The starting design is a 94-residue minibinder directed at ACP synthase from Cyanophyceae.

Target sequence: MALLLPNPPQTINGGLKIFFPEQQPSAGLKGIGVDIAPIAKMVKWIERYDRETLNLIFTPSEIERCQAHPHPPQAFAVCFATKEAVGKALSTGLVGIDWHEIEANLSSHQLTICLHGKAIAIAEQKQIQQWLASWCHWEERVLVWVVAQ

Starting binder sequence: MKFSEDVKKLVAAPLDKVLKLLKEEGVPEEVEIVMNAASDDDEFNEDKEELYRHILKYLKDNIDKKYEVEEGELKIYDDDNIMRYYVVKLKKKQ

Co-folded model of the target and the binder:
Amino acid sequence: MALLLPNPPQTINGGLKIFFPEQQPSAGLKGIGVDIAPIAKMVKWIERYDRETLNLIFTPSEIERCQAHPHPPQAFAVCFATKEAVGKALSTGLVGIDWHEIEANLSSHQLTICLHGKAIAIAEQKQIQQWLASWCHWEERVLVWVVAQ
Amino acid sequence: MKFSEDVKKLVAAPLDKVLKLLKEEGVPEEVEIVMNAASDDDEFNEDKEELYRHILKYLKDNIDKKYEVEEGELKIYDDDNIMRYYVVKLKKKQ
């Protein structure tokens, strides 16, 4: 695990991220998923579960970023809802995908998506070349909007 | 809590992005927007219903005339479980 460099590379053959050097931006809109998730659920999960258990759902990078966020339960809720929204945009839910194979990167206000493992293969099978994401929150909820192209 | 006018303003930008993407080339004959369905044990059921109705109305009012907007649902079977989702279908009329 610790083999990754401080400057994480964007790779095609060895990487778990969706970047292809010959990939052209697709004009085709393949699917859209929307998820509303309660922030309070994440409060309970953070209080109940250790890091190893959270890693069943979240990548180590997601956990580190969320814990450093000014509002950690909100950040976790956004990442969780992103995974749900991706499954909806695929029209399969997460059947055949592990939760941590969909990595949400919430940095400041920007939300991006990186796929790993089986999720990459499923996205390629559906000819999805890029993901767009946006999010908002109100009261004790987050809403995540994901576009597959 | 209730889906409010403030939330409608917050989702307008993603909906406008969808409308713009539908004008690009390579859009298939049908595009689906898949979202949470209401269920008996979810305190957010009112929000889910209002979001669904809002998205339907917003798209019907603003989508390019070459598209029609239809209601739908998606069921995904996983072992003994059935996951149910609301769907807004965007279909080319031609």

All structures and effects on binding described here come from a model's predictions, and none is measured.

The binder's first strand pairs with a target strand, through backbone hydrogen bonds from binder Glu32 and Val34 to the target segment spanning Ile32 to Val34. Binder Asn36 adds hydrogen bonds to target Asp35, Lys88 and the backbone of Ile36. The first helix lies across target Trp138, Cys136, Trp145, Ile32 and Leu29. The second helix covers target Ile36, Leu143 and Trp145, and its Asp47 forms a salt bridge with target Arg141. The remaining strands rest against target Lys88 and the loop after it.

## Step 1: Positions 10, 21, 22 and 35

The binder substitutions are Leu10 to Tyr, Leu21 to Phe and Leu22 to Tyr in the first helix, and Met35 to Phe in the first strand. Leu10 rests on target Cys136, Leu21 on target Leu29 and Met35 on target Val34, while Leu22 grazes Leu29. Grafting these onto the starting design is predicted to loosen its grip greatly, so the start remains the running best. The model cannot place the variant reliably. The added aromatic bulk may crowd the interface, but no single substitution can be blamed.

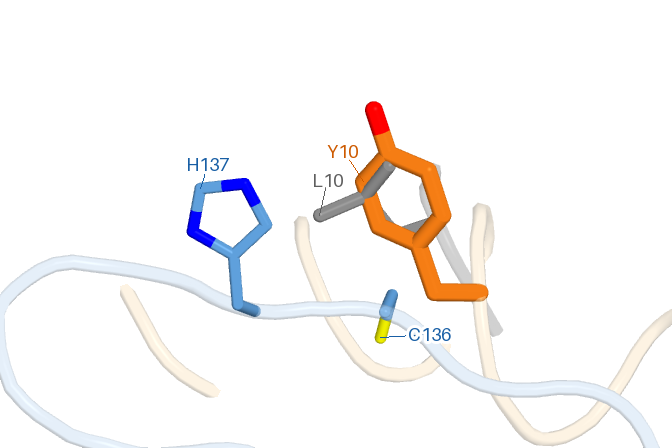
Leu10 to Tyr, laid onto the earlier pose near target Cys136 and His137, with the old side chain gray, the new one orange and target residues blue. Throughout, dashed lines are the polar contacts of just the one model drawn; the discussion ignores those that don't recur across predictions.

## Step 2: Positions 21, 25, 31 and 51

This step combines Leu21 to Tyr, Glu25 to Lys, Val31 to Tyr and Leu51 to Met. Leu21 and first-strand Val31 both contact target Leu29, loop residue Glu25 brushes target Gly28, and second-helix Leu51 covers target Ile36 and Leu143. From what the model says, the set likely diminishes binding sharply, and it is dropped. Both tyrosines still meet Leu29, Lys25 brushes target Ser26, and Met51 adds target Val34. However, the binder shifts and its Glu32 loses the backbone bond to target Ile32, possibly because the rings around Leu29 strain the strand pairing.

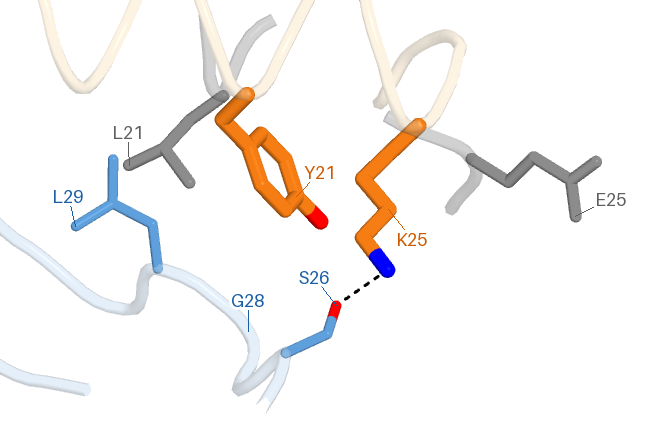
Leu21 to Tyr and Glu25 to Lys near target Ser26, Gly28 and Leu29, with the old binder laid onto the new pose.

## Step 3: Positions 21, 34 and 48

The substitutions are Leu21 to Phe, Val34 to Ile and Lys48 to Phe. Leu21 contacts target Leu29, binder Val34 pairs with the target strand and leans on target Lys88, and second-helix Lys48 just reaches target Ile36. The combination is a large predicted loss for binding and is discarded. No dependable pose emerges, so contacts cannot explain the result.

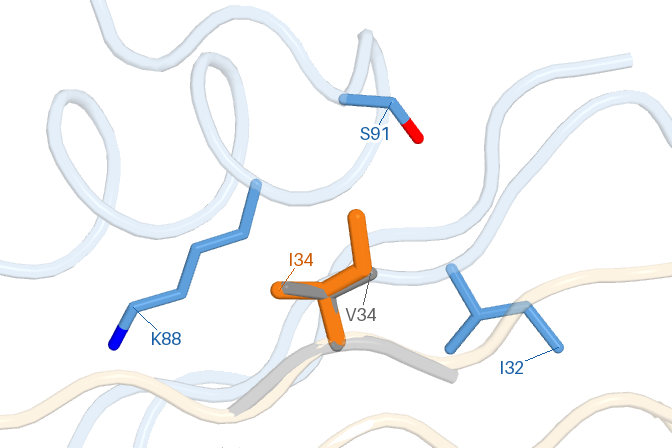
Val34 to Ile, laid onto the earlier pose near target Ile32, Lys88 and Ser91.

## Step 4: Position 32

Glu32 to Lys changes a first-strand residue whose backbone bonds to target Ile32. The variant shows improved predicted binding and becomes the running best. Lys32 keeps the same bond, so the contacts do not account for the gain. Reversing the charge may improve the local electrostatics.

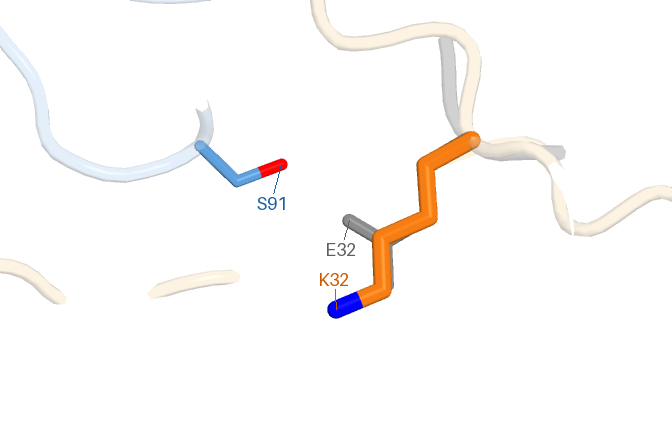
Glu32 to Lys near target Ser91.

## Step 5: Positions 10, 24 and 74

Leu10 to Met comes with Glu24 to Tyr and Leu74 to Thr. Leu10 touches target Cys136, loop residue Glu24 hydrogen-bonds to target Gln23 and Ser26, and second-strand Leu74 sits against target Ser91. Grafting these onto the running best loosens its modelled grip, and they are not kept. Met10 adds target Ile12, Tyr24 trades the hydrogen bonds for packing against target Pro25, and binder Val18 reaches target Trp145. Thr74 makes no lasting contact, and binder Asn36 loses its bond to target Asp35. These losses plausibly outweigh the new packing.

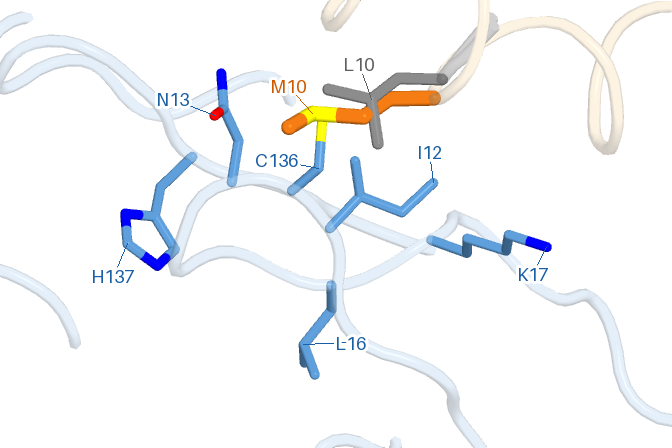
Leu10 to Met among target Ile12, Asn13, Leu16, Lys17, Cys136 and His137.

## Step 6: Positions 24, 25 and 28

Glu24 to Gln, Glu25 to Pro and Pro28 to Ser all fall in the loop after the first helix. Glu24 bonds to target Gln23 and Ser26, Glu25 skims target Ala27 and Gly28, and Pro28 skims target Leu29. According to the model, the set likely enhances binding, and it is carried forward. Ser28 forms a backbone hydrogen bond with Leu29, against which binder Val27 now packs. Gln24 and Pro25 touch the target only lightly, and binder Leu51 leaves target Leu143. Serine has the backbone NH that proline lacks, which may help the loop settle, although its contribution is not isolated.

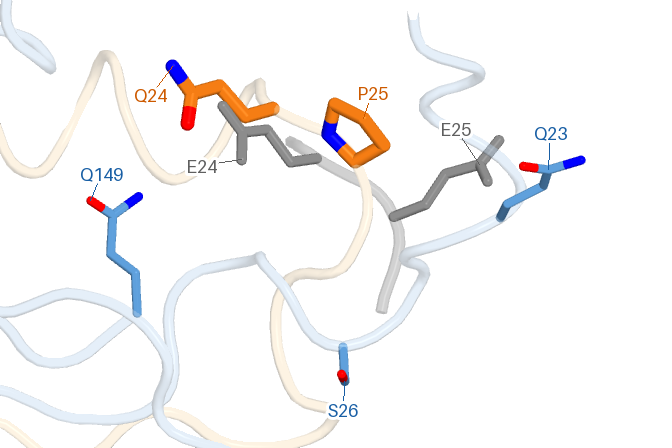
Glu25 to Pro and Glu24 to Gln near target Gln23, Ser26 and Gln149.

## Step 7: Positions 14, 21, 76 and 85

The substitutions are Pro14 to Ile, Leu21 to Met, Ile76 to Leu and Tyr85 to Phe. In the first helix, Pro14 contacts target Trp145, and Leu21 target Leu29 and Val147. Second-strand Ile76 meets target Thr92, and third-strand Tyr85 meets target Lys88. Together the changes are a computed loss for binding and are set aside. All those contacts persist, binder Ile14, Lys17 and Met21 gain target Phe20, and Met21 also reaches target Gln149. The contacts therefore offer no clear reason for the decline.

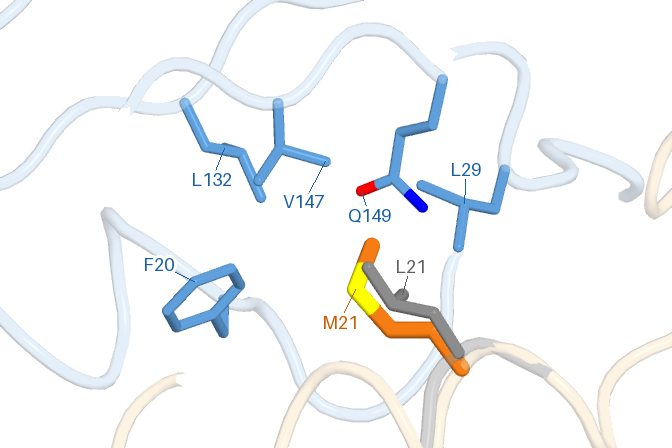
Leu21 to Met near target Phe20, Leu29, Leu132, Val147 and Gln149, with the old binder laid onto the new pose.

## Step 8: Position 34

Val34 to Ile now appears alone, at the binder residue that pairs with target Ile32 and Val34 and lies against target Lys88. The variant shows reduced predicted binding, so valine stays. Ile34 retains these contacts and adds target Ser91, but binder Leu74 and Ile76 lose their hold on target Ser91 and Thr92. The extra carbon probably wedges that target loop away from the second strand.

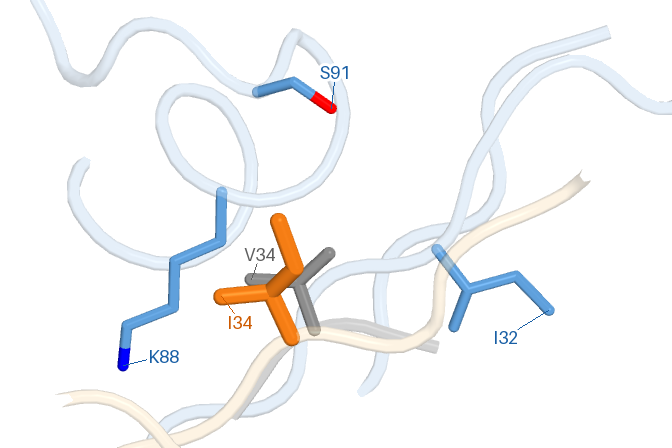
Val34 to Ile beside target Ile32, Lys88 and Ser91.

## Step 9: Positions 26, 48, 55 and 85

This step makes Gly26 to Phe, Lys48 to Phe, Ile55 to Asn and Tyr85 to Val. Loop residue Gly26 lightly touches target Gly28 through Lys30, and Lys48 grazes target Ile36. Second-helix Ile55 rests on target Trp145, and Tyr85 on target Lys88. Grafting the set onto the running best is expected to loosen its grip severely, and it is dropped. Phe26 lies on target Ser26 and Gly28, Phe48 remains peripheral, and Asn55 and Val85 disengage. The binder shifts, gaining backbone bonds at Asn36 but losing the Ser28 bond and the contact of Leu15 with target Trp145. Reduced nonpolar cover on Trp145 may contribute.

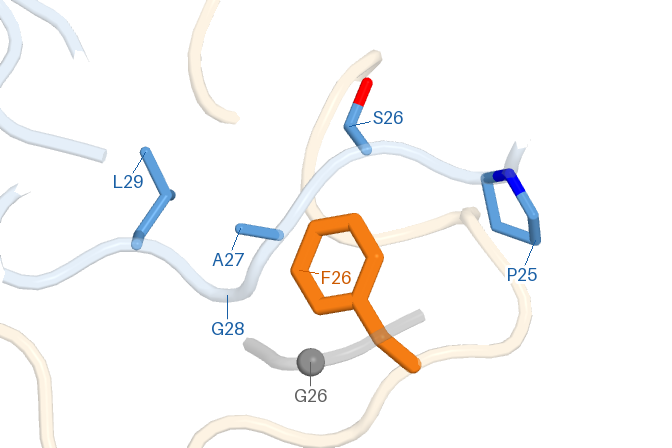
Gly26 to Phe near target Pro25, Ser26, Ala27, Gly28 and Leu29.

## Step 10: Position 17

Lys17 to Leu alters a first-helix residue that only brushes target Leu132. From what the model says, it likely has little effect on binding, and the running best stands. Leu17 is equally peripheral, which may explain the result, although binder Leu51 regains target Leu143.

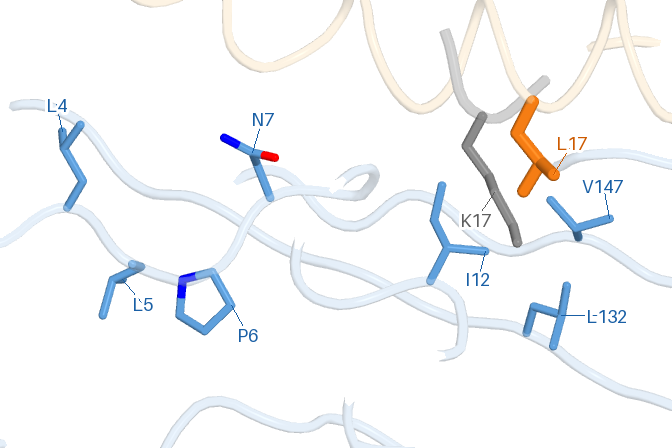
Lys17 to Leu with target Leu4, Leu5, Pro6, Asn7, Ile12, Leu132 and Val147.

## Step 11: Positions 4, 10, 14 and 18

Ser4 to Pro in the opening loop joins Leu10 to Phe, Pro14 to Asn and Val18 to Thr in the first helix. Ser4 has no stable partner, while Leu10, Pro14 and Val18 contact target Cys136, Trp145 and Ile32, respectively. The set is a predicted gain for binding and gives the new running best.

Phe10 spreads across target Ser134, Trp135, Cys136, Leu143 and Trp145. Asn14 keeps Trp145 and hydrogen-bonds to Ser134, while Thr18 keeps Ile32. Binder Phe3 and Pro4 settle on target Trp138, and binder Leu21 reaches target Gln149. A broad ring with a polar neighbour seems to suit this sheet surface, though the credit cannot be divided.

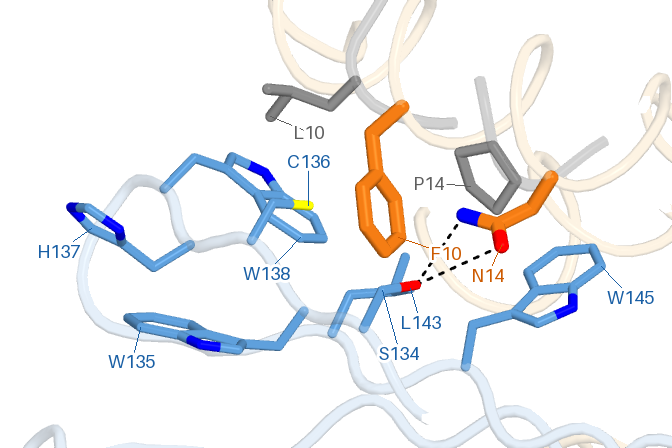
Leu10 to Phe and Pro14 to Asn with target Ser134, Trp135, Cys136, His137, Trp138, Leu143 and Trp145.

## Step 12: Positions 27, 67 and 77

The substitutions are Val27 to Ala in the loop, and Tyr67 to Trp and Tyr77 to Phe in the second strand. Val27 contacts target Leu29, Tyr67 has no regular target partner, and Tyr77 grazes target Val95. The variant shows essentially unchanged predicted binding and is not adopted. Ala27 only skims target Gly28 and Leu29, and neither new ring engages, suggesting that these side chains contribute little.

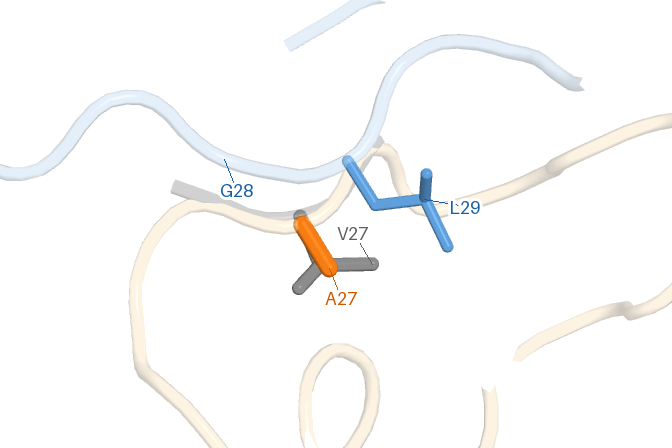
Val27 to Ala near target Gly28 and Leu29.

## Step 13: Position 76

Ile76 to Leu is made alone, where the second strand meets target Thr92. Grafting it onto the running best loosens the predicted grip, so isoleucine is retained. Leu76 still touches Thr92, but the binder moves. Despite added packing by binder Val31 and Asn36, it loses the hydrogen bonds from Ser28 to target Leu29 and from Asn36 to the backbone of target Ile36. Isoleucine's branching near the backbone may help seat the binder, and its removal could also have contributed in step 7.

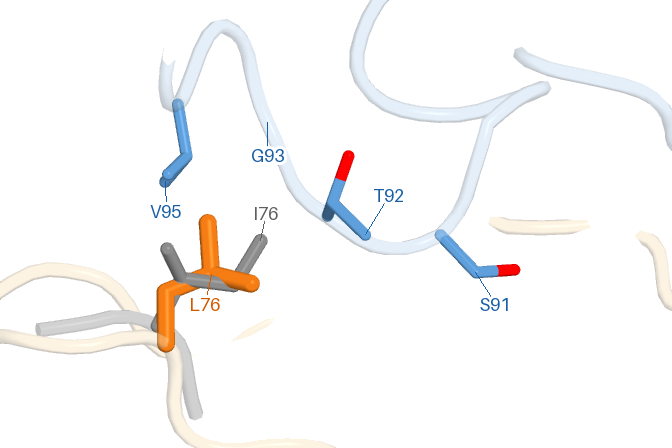
Ile76 to Leu near target Ser91, Thr92, Gly93 and Val95.

## Step 14: Positions 10, 22, 47 and 85

This step combines Phe10 to Leu, Leu22 to Lys, Asp47 to Thr and Tyr85 to Phe. Phe10 covers the sheet around target Cys136, Leu22 contacts target Leu29, Asp47 pairs with target Arg141, and Tyr85 lies on target Lys88. The model indicates that the set likely diminishes binding greatly, and it is discarded. Leu10 gains target Ile18 but gives up Ser134, Leu143 and Trp145. Lys22 disengages, and the binder's Ser28 bond disappears. Thr47 touches target Trp138 and keeps only a hydrogen bond to Arg141, while Phe85 stays on Lys88. Lost nonpolar packing and the missing salt bridge are both plausible causes.

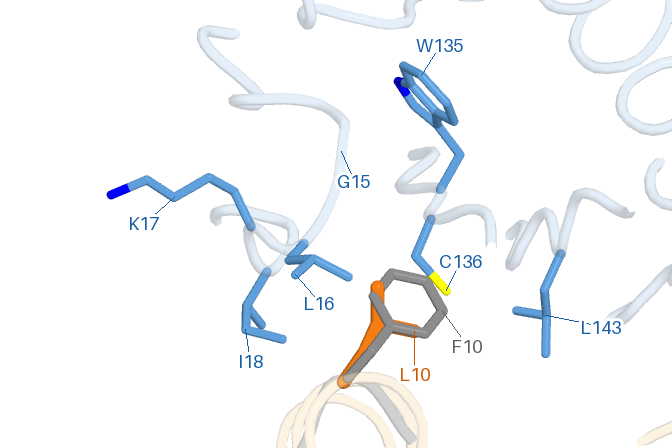
Phe10 to Leu with target Gly15, Leu16, Lys17, Ile18, Trp135, Cys136 and Leu143.

## Step 15: Positions 3, 7 and 21

Phe3 to Tyr in the opening loop accompanies Val7 to Ile and Leu21 to Met in the first helix. Phe3 touches target Trp138, Val7 target Cys136 and Trp138, and Leu21 target Leu29 and Gln149. The set is roughly binding-neutral in the model and is not kept. Tyr3 and Ile7 retain their partners, and Met21 exchanges Gln149 for target Val147, consistent with similar side chains doing similar work.

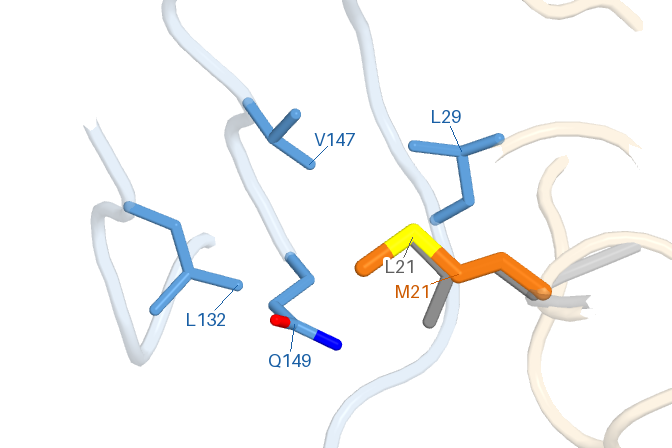
Leu21 to Met near target Leu29, Leu132, Val147 and Gln149.

## The resulting design

The best design overall comes from step 11 and is predicted to bind far better than the start. It carries Glu32 to Lys from step 4; Glu24 to Gln, Glu25 to Pro and Pro28 to Ser from step 6; and Ser4 to Pro, Leu10 to Phe, Pro14 to Asn and Val18 to Thr from step 11.

Final binder sequence: MKFPEDVKKFVAANLDKTLKLLKQPGVSEEVKIVMNAASDDDEFNEDKEELYRHILKYLKDNIDKKYEVEEGELKIYDDDNIMRYYVVKLKKKQ

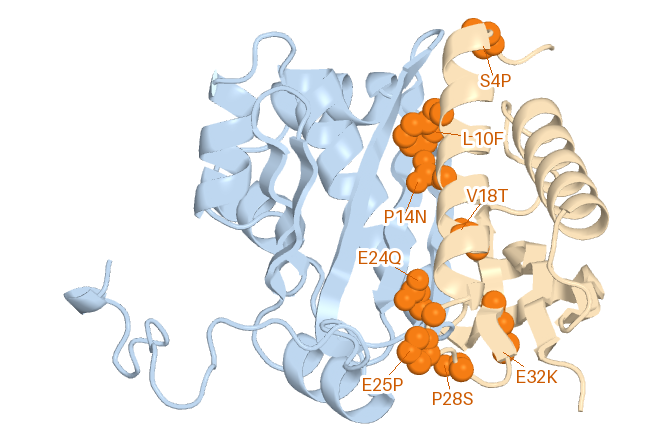
The final complex, with the target pale blue, the binder pale orange and side chains that differ from the start as orange spheres.

## What the target favors

The predictions favor a binder that pairs with the target strand through positions 32 and 34, supported by hydrogen bonds from its Asn36 and Ser28. Single substitutions give the firmest preferences: Lys over Glu at binder position 32, Val over Ile at 34, and Ile over Leu at 76.

Grouped substitutions suggest broad nonpolar cover for target Cys136, Trp138 and Trp145, supplied by binder Phe3, Pro4, Val7, Phe10, Leu15 and Ile55, with Asn14 as a polar partner for target Ser134. They also support keeping aliphatic side chains at binder positions 21, 22 and 74, an acid at 47 opposite target Arg141, and a ring at 85 against target Lys88.

The predictions disfavor added bulk that disturbs the pose, and polar replacements for nonpolar contacts at binder positions 22, 55 and 74, although these are seen only in combination. Every variant with an aromatic residue at 21 also fares much worse, again alongside other changes. Extra contacts alone do not ensure better predicted binding.